The starting design is a 120-residue nanobody that sits against a D-Ala-D-Ala carboxypeptidase family metallohydrolase from Phascolarctobacterium, using all three CDRs and part of its framework. All structures and binding outcomes here come from prediction, and none has been measured in an experiment.

Target sequence: MAKYFVQSEFNCRCGCGHTSKALLIDTLDVIRAELGCPIYITSGARCPAHNAAVGGVPDSYHICGLAADCVPDDGDLNRLANIMRQFAPTANILIYYSSGFVHFDLGCGLNGRTLIMD

Starting nanobody: QVQLVESGGGLVQAGGSLRLSCAASGSTLDRIPMGWYRQAPGKQREVVATSRIRRPPFYADSVKGRFTISRDNDKNTVDLQMNNLKPEDTADYYCRALVRGPDGDLYLYWGQGTQVTVSS

Predicted starting complex, target first:
Amino acid sequence: MAKYFVQSEFNCRCGCGHTSKALLIDTLDVIRAELGCPIYITSGARCPAHNAAVGGVPDSYHICGLAADCVPDDGDLNRLANIMRQFAPTANILIYYSSGFVHFDLGCGLNGRTLIMD
Amino acid sequence: QVQLVESGGGLVQAGGSLRLSCAASGSTLDRIPMGWYRQAPGKQREVVATSRIRRPPFYADSVKGRFTISRDNDKNTVDLQMNNLKPEDTADYYCRALVRGPDGDLYLYWGQGTQVTVSS
């Protein structure tokens, strides 16, 4: 069993204590195990106030604790995104090549997409 | 705030060599993942090489055996030695650092880029 993440890695950056749901963290834990190197979480849960402050959309999955912005240790965004799709077939996977991270969310009930965002 | 400044880009003939340097300021970057990325016109930015924490460096398949990443913690620099350059290596090269701030959160920083042109 892989336990590569601690809850605090997903806490809202404002310090309010809002954090990500276990479903997201457990899913990323399996993805990290297959990736074989660390995944750095640059954004996890966002409380509504913090989400607004950083320009997030009002219905962002960061608010409900089902989204994370992820940076793979090797820097290979494509390999991370491919593994994410393998282990989370319905996830939304948004690749920000120029920014250097992948947004991953377990979106509610939609067929997930892999999109290039910049 | 962390600032990254790239240098060493330029025009070189195929088969030649260049050494890129990325100098970091505004924070101590010891034990921080740093890497070199490149973006050719009309293409997505891609990883070239990453200096990793307590792990061997990562190299993209296209550069293995030709490029070497090295870190100098005393100078707070990460260099990319590029040998046997090919026209397909022509791109803007960017340095990136993943820095843990005093709040415990992780931040991505990019340099402004340096242009490498390899003529055939």
């Amino acid at each position: 069993m892989a336990k590569y993440f601690v809850q605090s890695e997903f806490n809202c950056r404002c310090g309010c204590g809002h954090t990500s749901k276990a479903l997201l963290i457990d899913t990323l834990d399996v993805i990290r195990a297959e990736l074989g190197c660390p995944i750095y979480i640059t954004s996890g849960a966002r409380c509504p106030a913090h989400n607004a402050a950083v320009g997030g959309v009002p219905d962002s999955y960061h608010i409900c604790g089902l989204a994370a912005d992820c940076v793979p240790d090797d820097g290979d965004l494509n390999r991370l995104a491919n593994i994410m799709r393998q282990f989370a077939p319905t996830a939304n996977i948004l690749i920000y090549y120029s920014s250097g991270f992948v947004h991953f969310d377990l979106g509610c009930g939609l067929n997930g997409r892999t999109l290039i965002m910049d | 705030q962390v600032q990254l400044v790239e240098s060493g880009g330029g025009l070189v003939q195929a088969g030649g060599s260049l050494r890129l340097s990325c100098a970091a300021s505004g924070s101590t970057l010891d034990r921080i993942p740093m890497g070199w990325y490149r973006q050719a016109p009309g293409k997505q930015r891609e990883v070239v090489a990453t200096s990793r924490i307590r792990r061997p460096p990562f190299y993209a398949d296209s550069v293995k055996g030709r490029f070497t990443i090295s870190r100098d913690n005393d100078k707070n620099t990460v260099d990319l030695q590029m040998n046997n350059l090919k026209p397909e290596d022509t791109a803007d090269y960017y340095c990136r650092a993943l820095v843990r701030g005093p709040d415990g959160d992780l931040y991505l920083y990019w340099g402004q880029g340096t242009q490498v042109t390899v003529s055939s």

Residues are numbered sequentially along each chain, without an antibody numbering scheme. The nanobody's CDR2 and neighbouring framework cover an acidic target loop running from Asp73 to Asp76, with binder residues Arg52 and Arg55 both forming salt bridges to Asp73. Binder Pro33 in CDR1 joins Leu98 and Leu106 in CDR3 around the target's Tyr40, while CDR3 also reaches target Arg13, Val71 and Gly100. Framework residues Gln44, Arg45 and Trp110 meet the target loop from Tyr97 to Ser99. Each design is compared with the parent sequence, meaning the best one so far.

The first design combines P33M in CDR1 with L106V in CDR3, and the predicted effect is strongly negative. Both original residues touch target Tyr40 and neither replacement does: Met33 lies against Asp73, and the shorter Val106 keeps only the backbone hydrogen bond to Arg13. Binder Ile32 picks up Tyr40, but CDR2 loses a hydrogen bond to Asp74 and its contact with Cys37. A disturbed cluster around Tyr40 is a plausible cause, though neither mutation can be singled out.

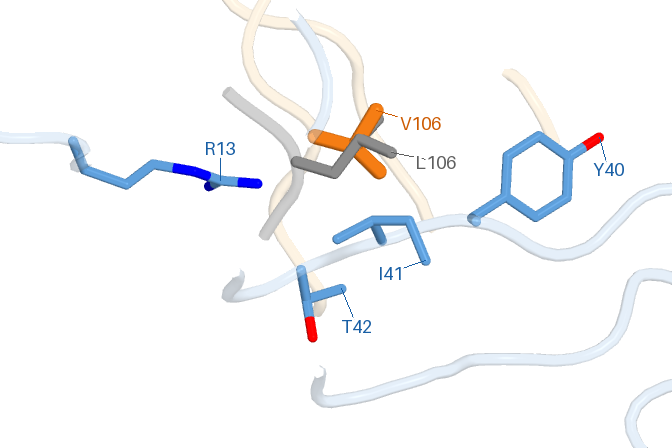
L106V beside target Arg13, Tyr40, Ile41 and Thr42, with the old side chain in gray, the new one in orange and target residues in blue. The close-ups each come from a single predicted structure, whose polar contacts are dashed; a bond that most other predictions lack is treated as absent in the text.

Pairing F58N in CDR2 with R96S in CDR3 has a large negative predicted effect. In the parent, Phe58 rests against target Asp74, while Arg96 only grazes Val71 and Gly100. Both replacements are smaller, and the variant cannot be placed reliably on the target, so the cost of each is unknown.

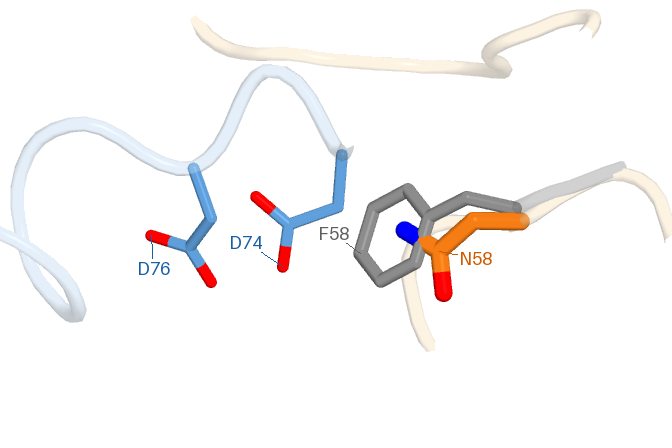
F58N with target Asp74 and Asp76.

For R52N alone, the predicted effect is strongly negative. Arg52 lies along target Asp73 and pairs with its charge, whereas asparagine is shorter and neutral. No dependable binding arrangement emerges, which suggests that this salt bridge helps anchor CDR2.

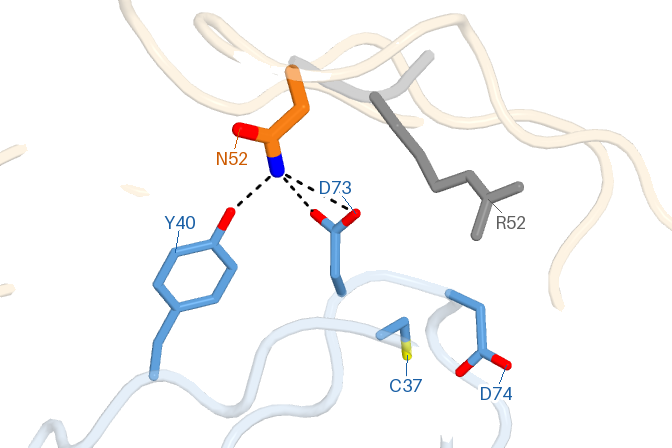
R52N near target Cys37, Tyr40, Asp73 and Asp74.

Two CDR3 mutations, L106Y and L108F, together give a sharply negative predicted effect. The parent's leucines contact target Tyr40 and the Val71 and Gly100 patch, respectively. With rings at both positions the nanobody's placement becomes uncertain. Crowding is possible, but this design cannot tell us at which site.

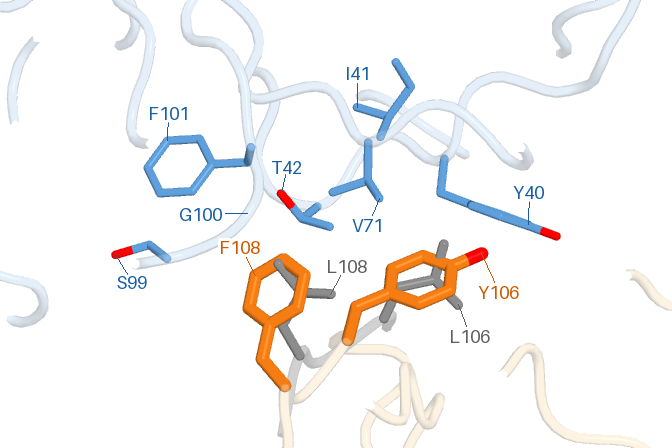
L106Y and L108F among target Tyr40, Ile41, Thr42, Val71, Ser99, Gly100 and Phe101.

With R55G in CDR2, the predicted effect is negative by a wide margin. Arg55 does several jobs, hydrogen bonding to the backbone of target Gly36, lying against Cys37 and Pro38, and pairing with Asp73. Glycine has no side chain for any of these, and the modelled complex is too uncertain to interpret.

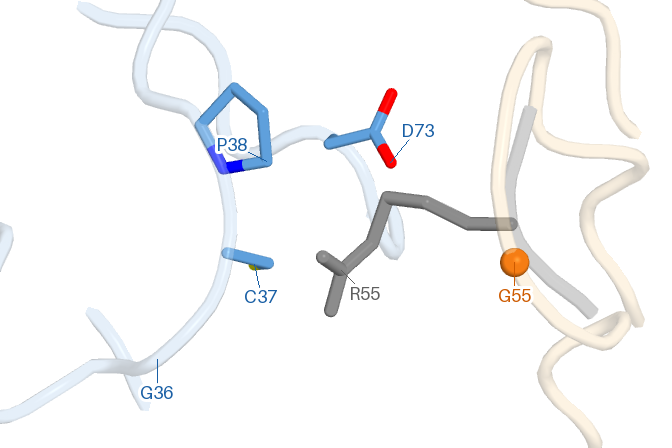
R55G beside target Gly36, Cys37, Pro38 and Asp73.

R55S puts serine at the same position, with a negative predicted effect. Ser55 makes no consistent contact with the target, and binder Arg52 also loses its salt bridge to Asp73, so the two arginines may support each other. The contacts do not explain why serine costs less than glycine, although glycine could also loosen the loop.

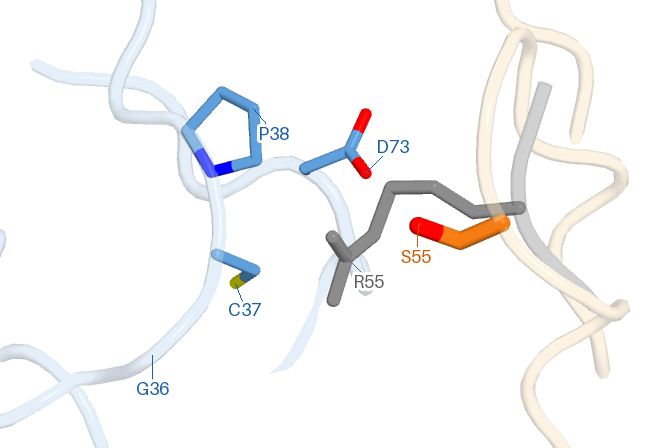
R55S with target Gly36, Cys37, Pro38 and Asp73.

The predicted effect of L106Q is strongly negative. Glutamine still touches target Tyr40, but the backbone hydrogen bond to Arg13 disappears, as does the bond from binder Thr50 to the Asp74 backbone. A polar amide is probably a poorer partner for the Tyr40 ring than leucine's hydrocarbon surface.

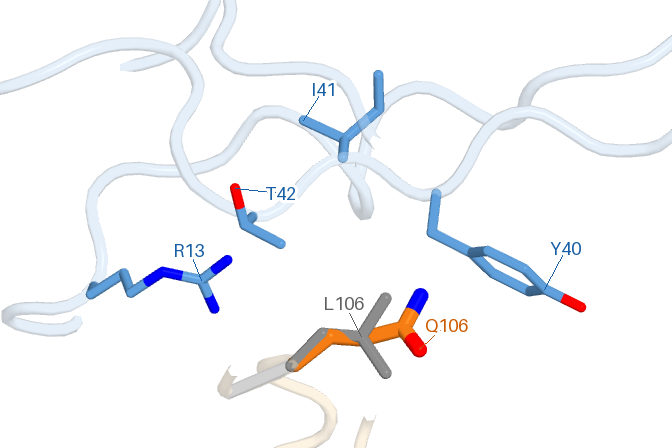
L106Q near target Arg13, Tyr40, Ile41 and Thr42.

Changing another CDR3 leucine, L98R, brings a large negative predicted effect. Leu98 supplies a nonpolar contact with target Tyr40, and the arginine variant has no well-defined position on the target. A long, charged side chain is likely hard to accommodate in this hydrophobic cluster.

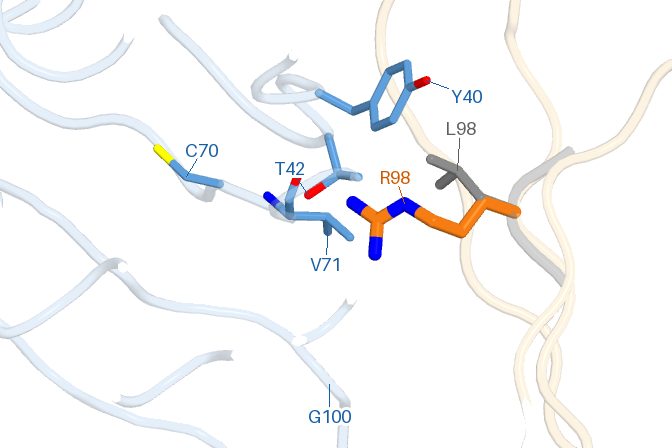
L98R laid onto the parent's pose, with target Tyr40, Thr42, Cys70, Val71 and Gly100.

For P33W, the predicted effect is heavily negative. The compact proline ring sits against target Tyr40, and replacing it with tryptophan leaves no trustworthy model of the complex. The indole may be too large, or CDR1 may need proline's backbone constraint.

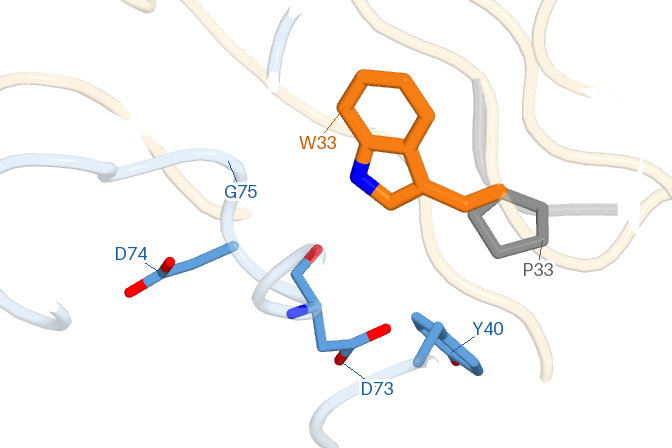
P33W superposed on the parent's pose, near target Tyr40, Asp73, Asp74 and Gly75.

D105Y in CDR3 has a positive predicted effect. Asp105 forms a salt bridge with target Arg13. Tyrosine gives that up but stays against the arginine and adds a hydrogen bond to the backbone of Cys12. A broad ring with a hydrogen-bonding tip apparently suits this loop better than an exposed charge pair, which competes with water. This design becomes the parent sequence.

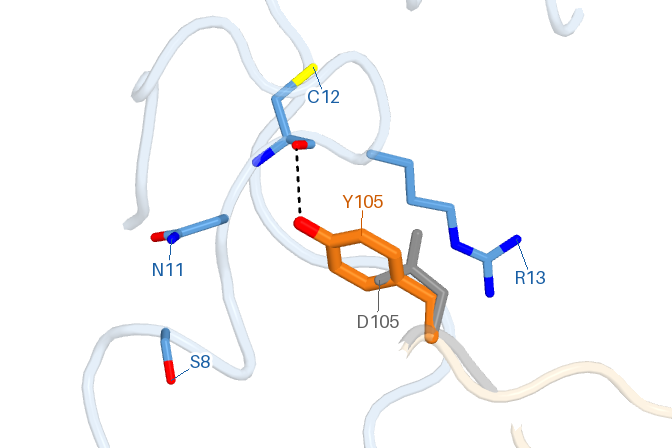
D105Y beside target Ser8, Asn11, Cys12 and Arg13.

With T50S in CDR2, the predicted effect is essentially neutral. In the current parent, Thr50 touches target Asp74 without the backbone hydrogen bond seen at the start. Serine keeps the contact and restores that bond, with no evident net gain. Either small hydroxyl side chain seems acceptable, and the parent keeps threonine.

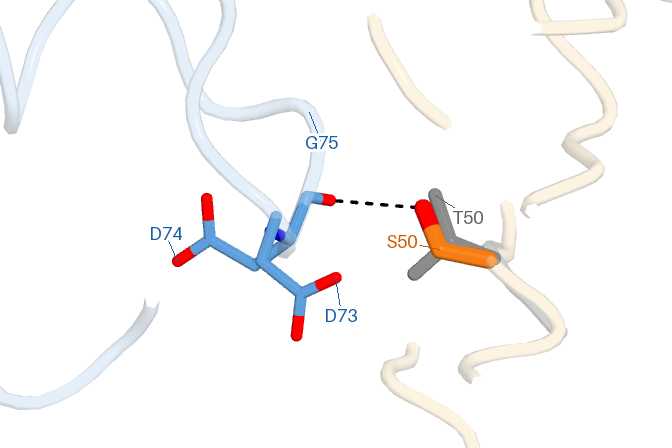
T50S with target Asp73, Asp74 and Gly75.

Combining F58Y with the reversion Y105D gives a negative predicted effect. Tyr58 preserves the contact with target Asp74 and adds a hydrogen bond to Asp76, while Asp105 regains the Arg13 salt bridge and loses the bond to Cys12. Undoing the earlier gain could account for the result, so it says little against tyrosine at position 58.

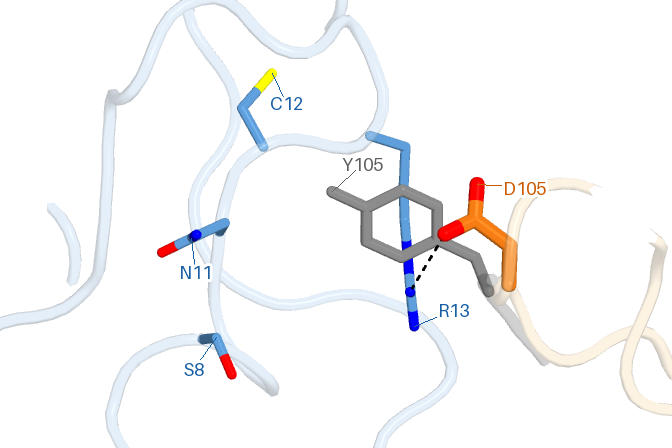
Y105D near target Ser8, Asn11, Cys12 and Arg13.

When L98P is joined with Y105R, the predicted effect is strongly negative. The parent contacts at stake are Leu98 with target Tyr40, and Tyr105 with Cys12 and Arg13, and the variant cannot be positioned with any certainty. Proline could distort CDR3, arginine could repel Arg13, or both could contribute.

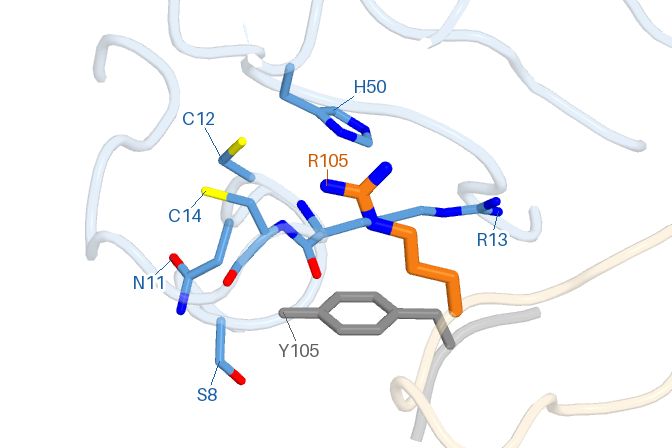
Y105R laid onto the parent's pose, with target Ser8, Asn11, Cys12, Arg13, Cys14 and His50.

The CDR2 pair R52T and F58I has a large negative predicted effect. Thr52 only brushes target Tyr40 and Asp73 and cannot form the salt bridge, while Ile58 still reaches Asp74. Binder Leu108 also slips away from Gly100. The missing charge is a reasonable suspect given R52N, but the loss of the ring at 58 may matter too.

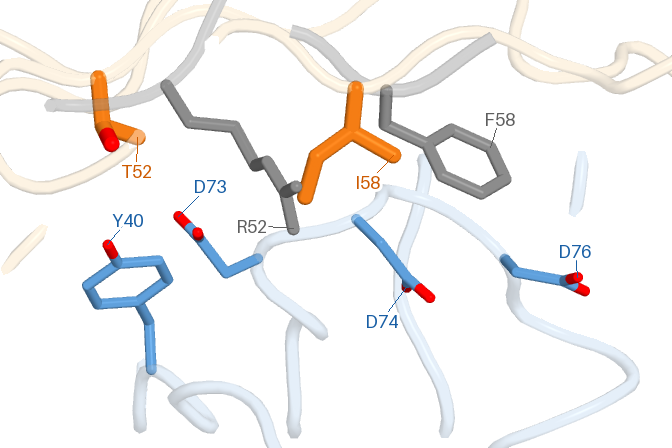
R52T and F58I with target Tyr40, Asp73, Asp74 and Asp76.

On its own, L108F produces a strongly negative predicted effect. Leu108 fits against target Val71 and Gly100, and with phenylalanine there is no convincing docked arrangement. Since both residues are hydrophobic, size or shape is the likely problem. This mutation could by itself explain the earlier result for L106Y with L108F.

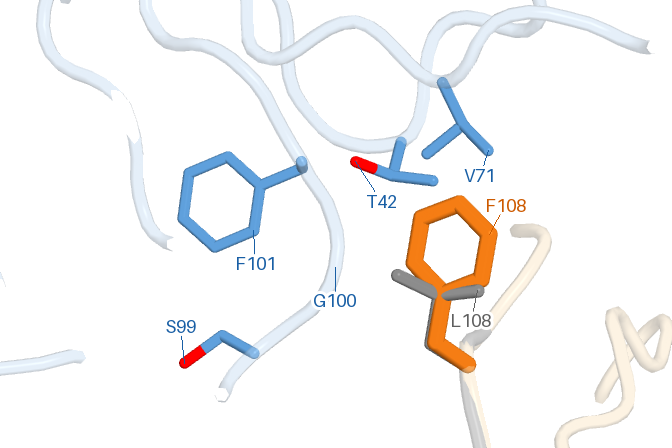
L108F superposed on the parent's pose, among target Thr42, Val71, Ser99, Gly100 and Phe101.

For F58I together with L98P, the predicted effect is sharply negative. These replace the residues touching target Asp74 and Tyr40, respectively, and the nanobody's position is unresolved. Both designs containing Pro98 behave this way, which fits a distorted CDR3, but each also carries a second mutation.

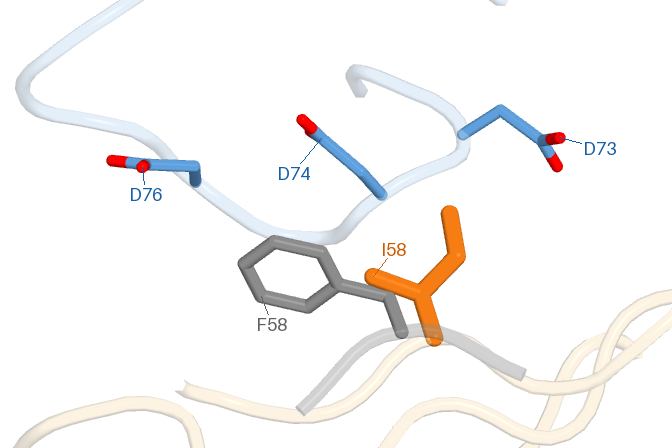
F58I beside target Asp73, Asp74 and Asp76.

P56R in CDR2 and L106Y in CDR3 together have a positive predicted effect. Neither proline nor arginine at 56 makes a lasting target contact. Tyr106 stays against target Tyr40, and its backbone now hydrogen bonds to the backbone of Ile41 instead of to Arg13. CDR3 appears to settle differently: Leu98 gains Val71, Asp103 forms a salt bridge with Arg13, and Tyr105 reaches Glu9 while releasing Cys12. The contacts point toward Tyr106, but Arg56 could act through loop shape or charge, and no design separates them. Both mutations pass into the parent sequence.

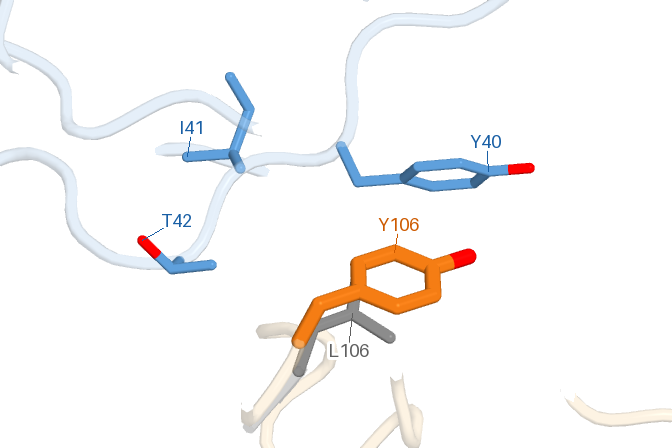
L106Y with target Tyr40, Ile41 and Thr42.

Introduced into this new parent, L108F has a large negative predicted effect. Leu108 now contacts target Phe101 as well as Val71 and Gly100, and the phenylalanine variant again lacks a reliable placement. The rearranged CDR3 seems to leave no more room for a ring.

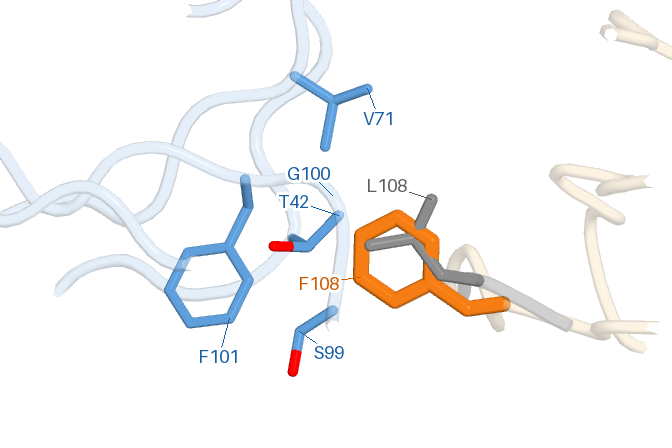
L108F near target Thr42, Val71, Ser99, Gly100 and Phe101.

The predicted effect of F58E is strongly negative. Glu58 still touches target Asp74, but it brings a negative charge to an already acidic loop, where repulsion is likely. Across the interface, binder Asp103 loses its salt bridge to Arg13, and Tyr105 loses Glu9 and a hydrogen bond to the Phe10 backbone, suggesting that the whole nanobody shifts.

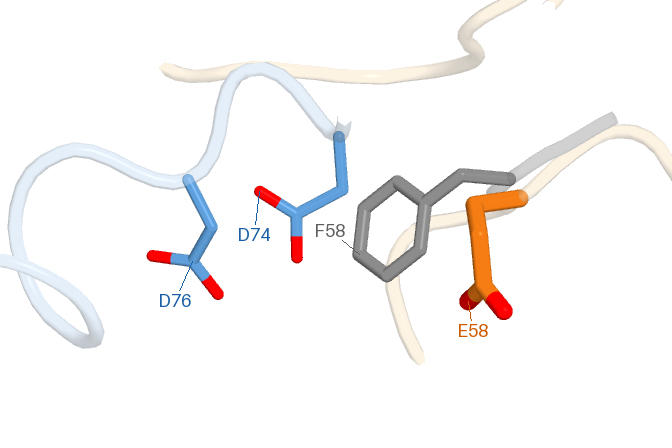
F58E with target Asp74 and Asp76.

The best design overall carries P56R, D105Y and L106Y. Its predicted binding is much better than that of the starting design, and its interface is modelled with confidence.

Final sequence: QVQLVESGGGLVQAGGSLRLSCAASGSTLDRIPMGWYRQAPGKQREVVATSRIRRRPFYADSVKGRFTISRDNDKNTVDLQMNNLKPEDTADYYCRALVRGPDGYYYLYWGQGTQVTVSS

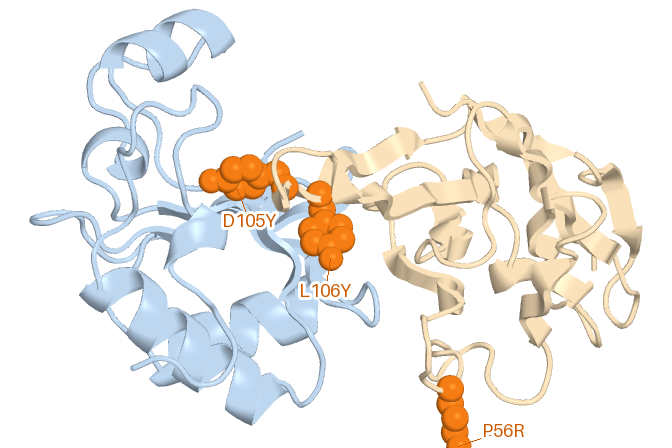
The final complex, with the target in pale blue, the nanobody in pale orange and the side chains that differ from the start as orange spheres.

Against this target, the predictions favor positive charge at the acidic loop and well-fitted hydrophobic residues around Tyr40. Binder positions 52 and 55 do best as arginines reaching target Asp73, with a small hydroxyl side chain at 50 and phenylalanine at 58 beside Asp74. Around target Tyr40 they favor Pro33, Leu98 and Tyr106, the last seen to help only alongside Arg56. Position 108 prefers leucine against target Val71, Gly100 and Phe101. Position 105 prefers tyrosine, which in the final model lies between the target segments Glu9 to Arg13 and Ile41 to Gly44 and hydrogen bonds to the backbones of Phe10, Asn11 and Gly44, while binder Asp103 and Tyr107 engage Arg13. The framework contacts with target Tyr97 to Ser99 persist but are untested. The changes that the predictions argue against are shortening either anchoring arginine, putting an acid at 58, placing a charge at 98 or an amide at 106, and adding a bulky ring at 33 or 108.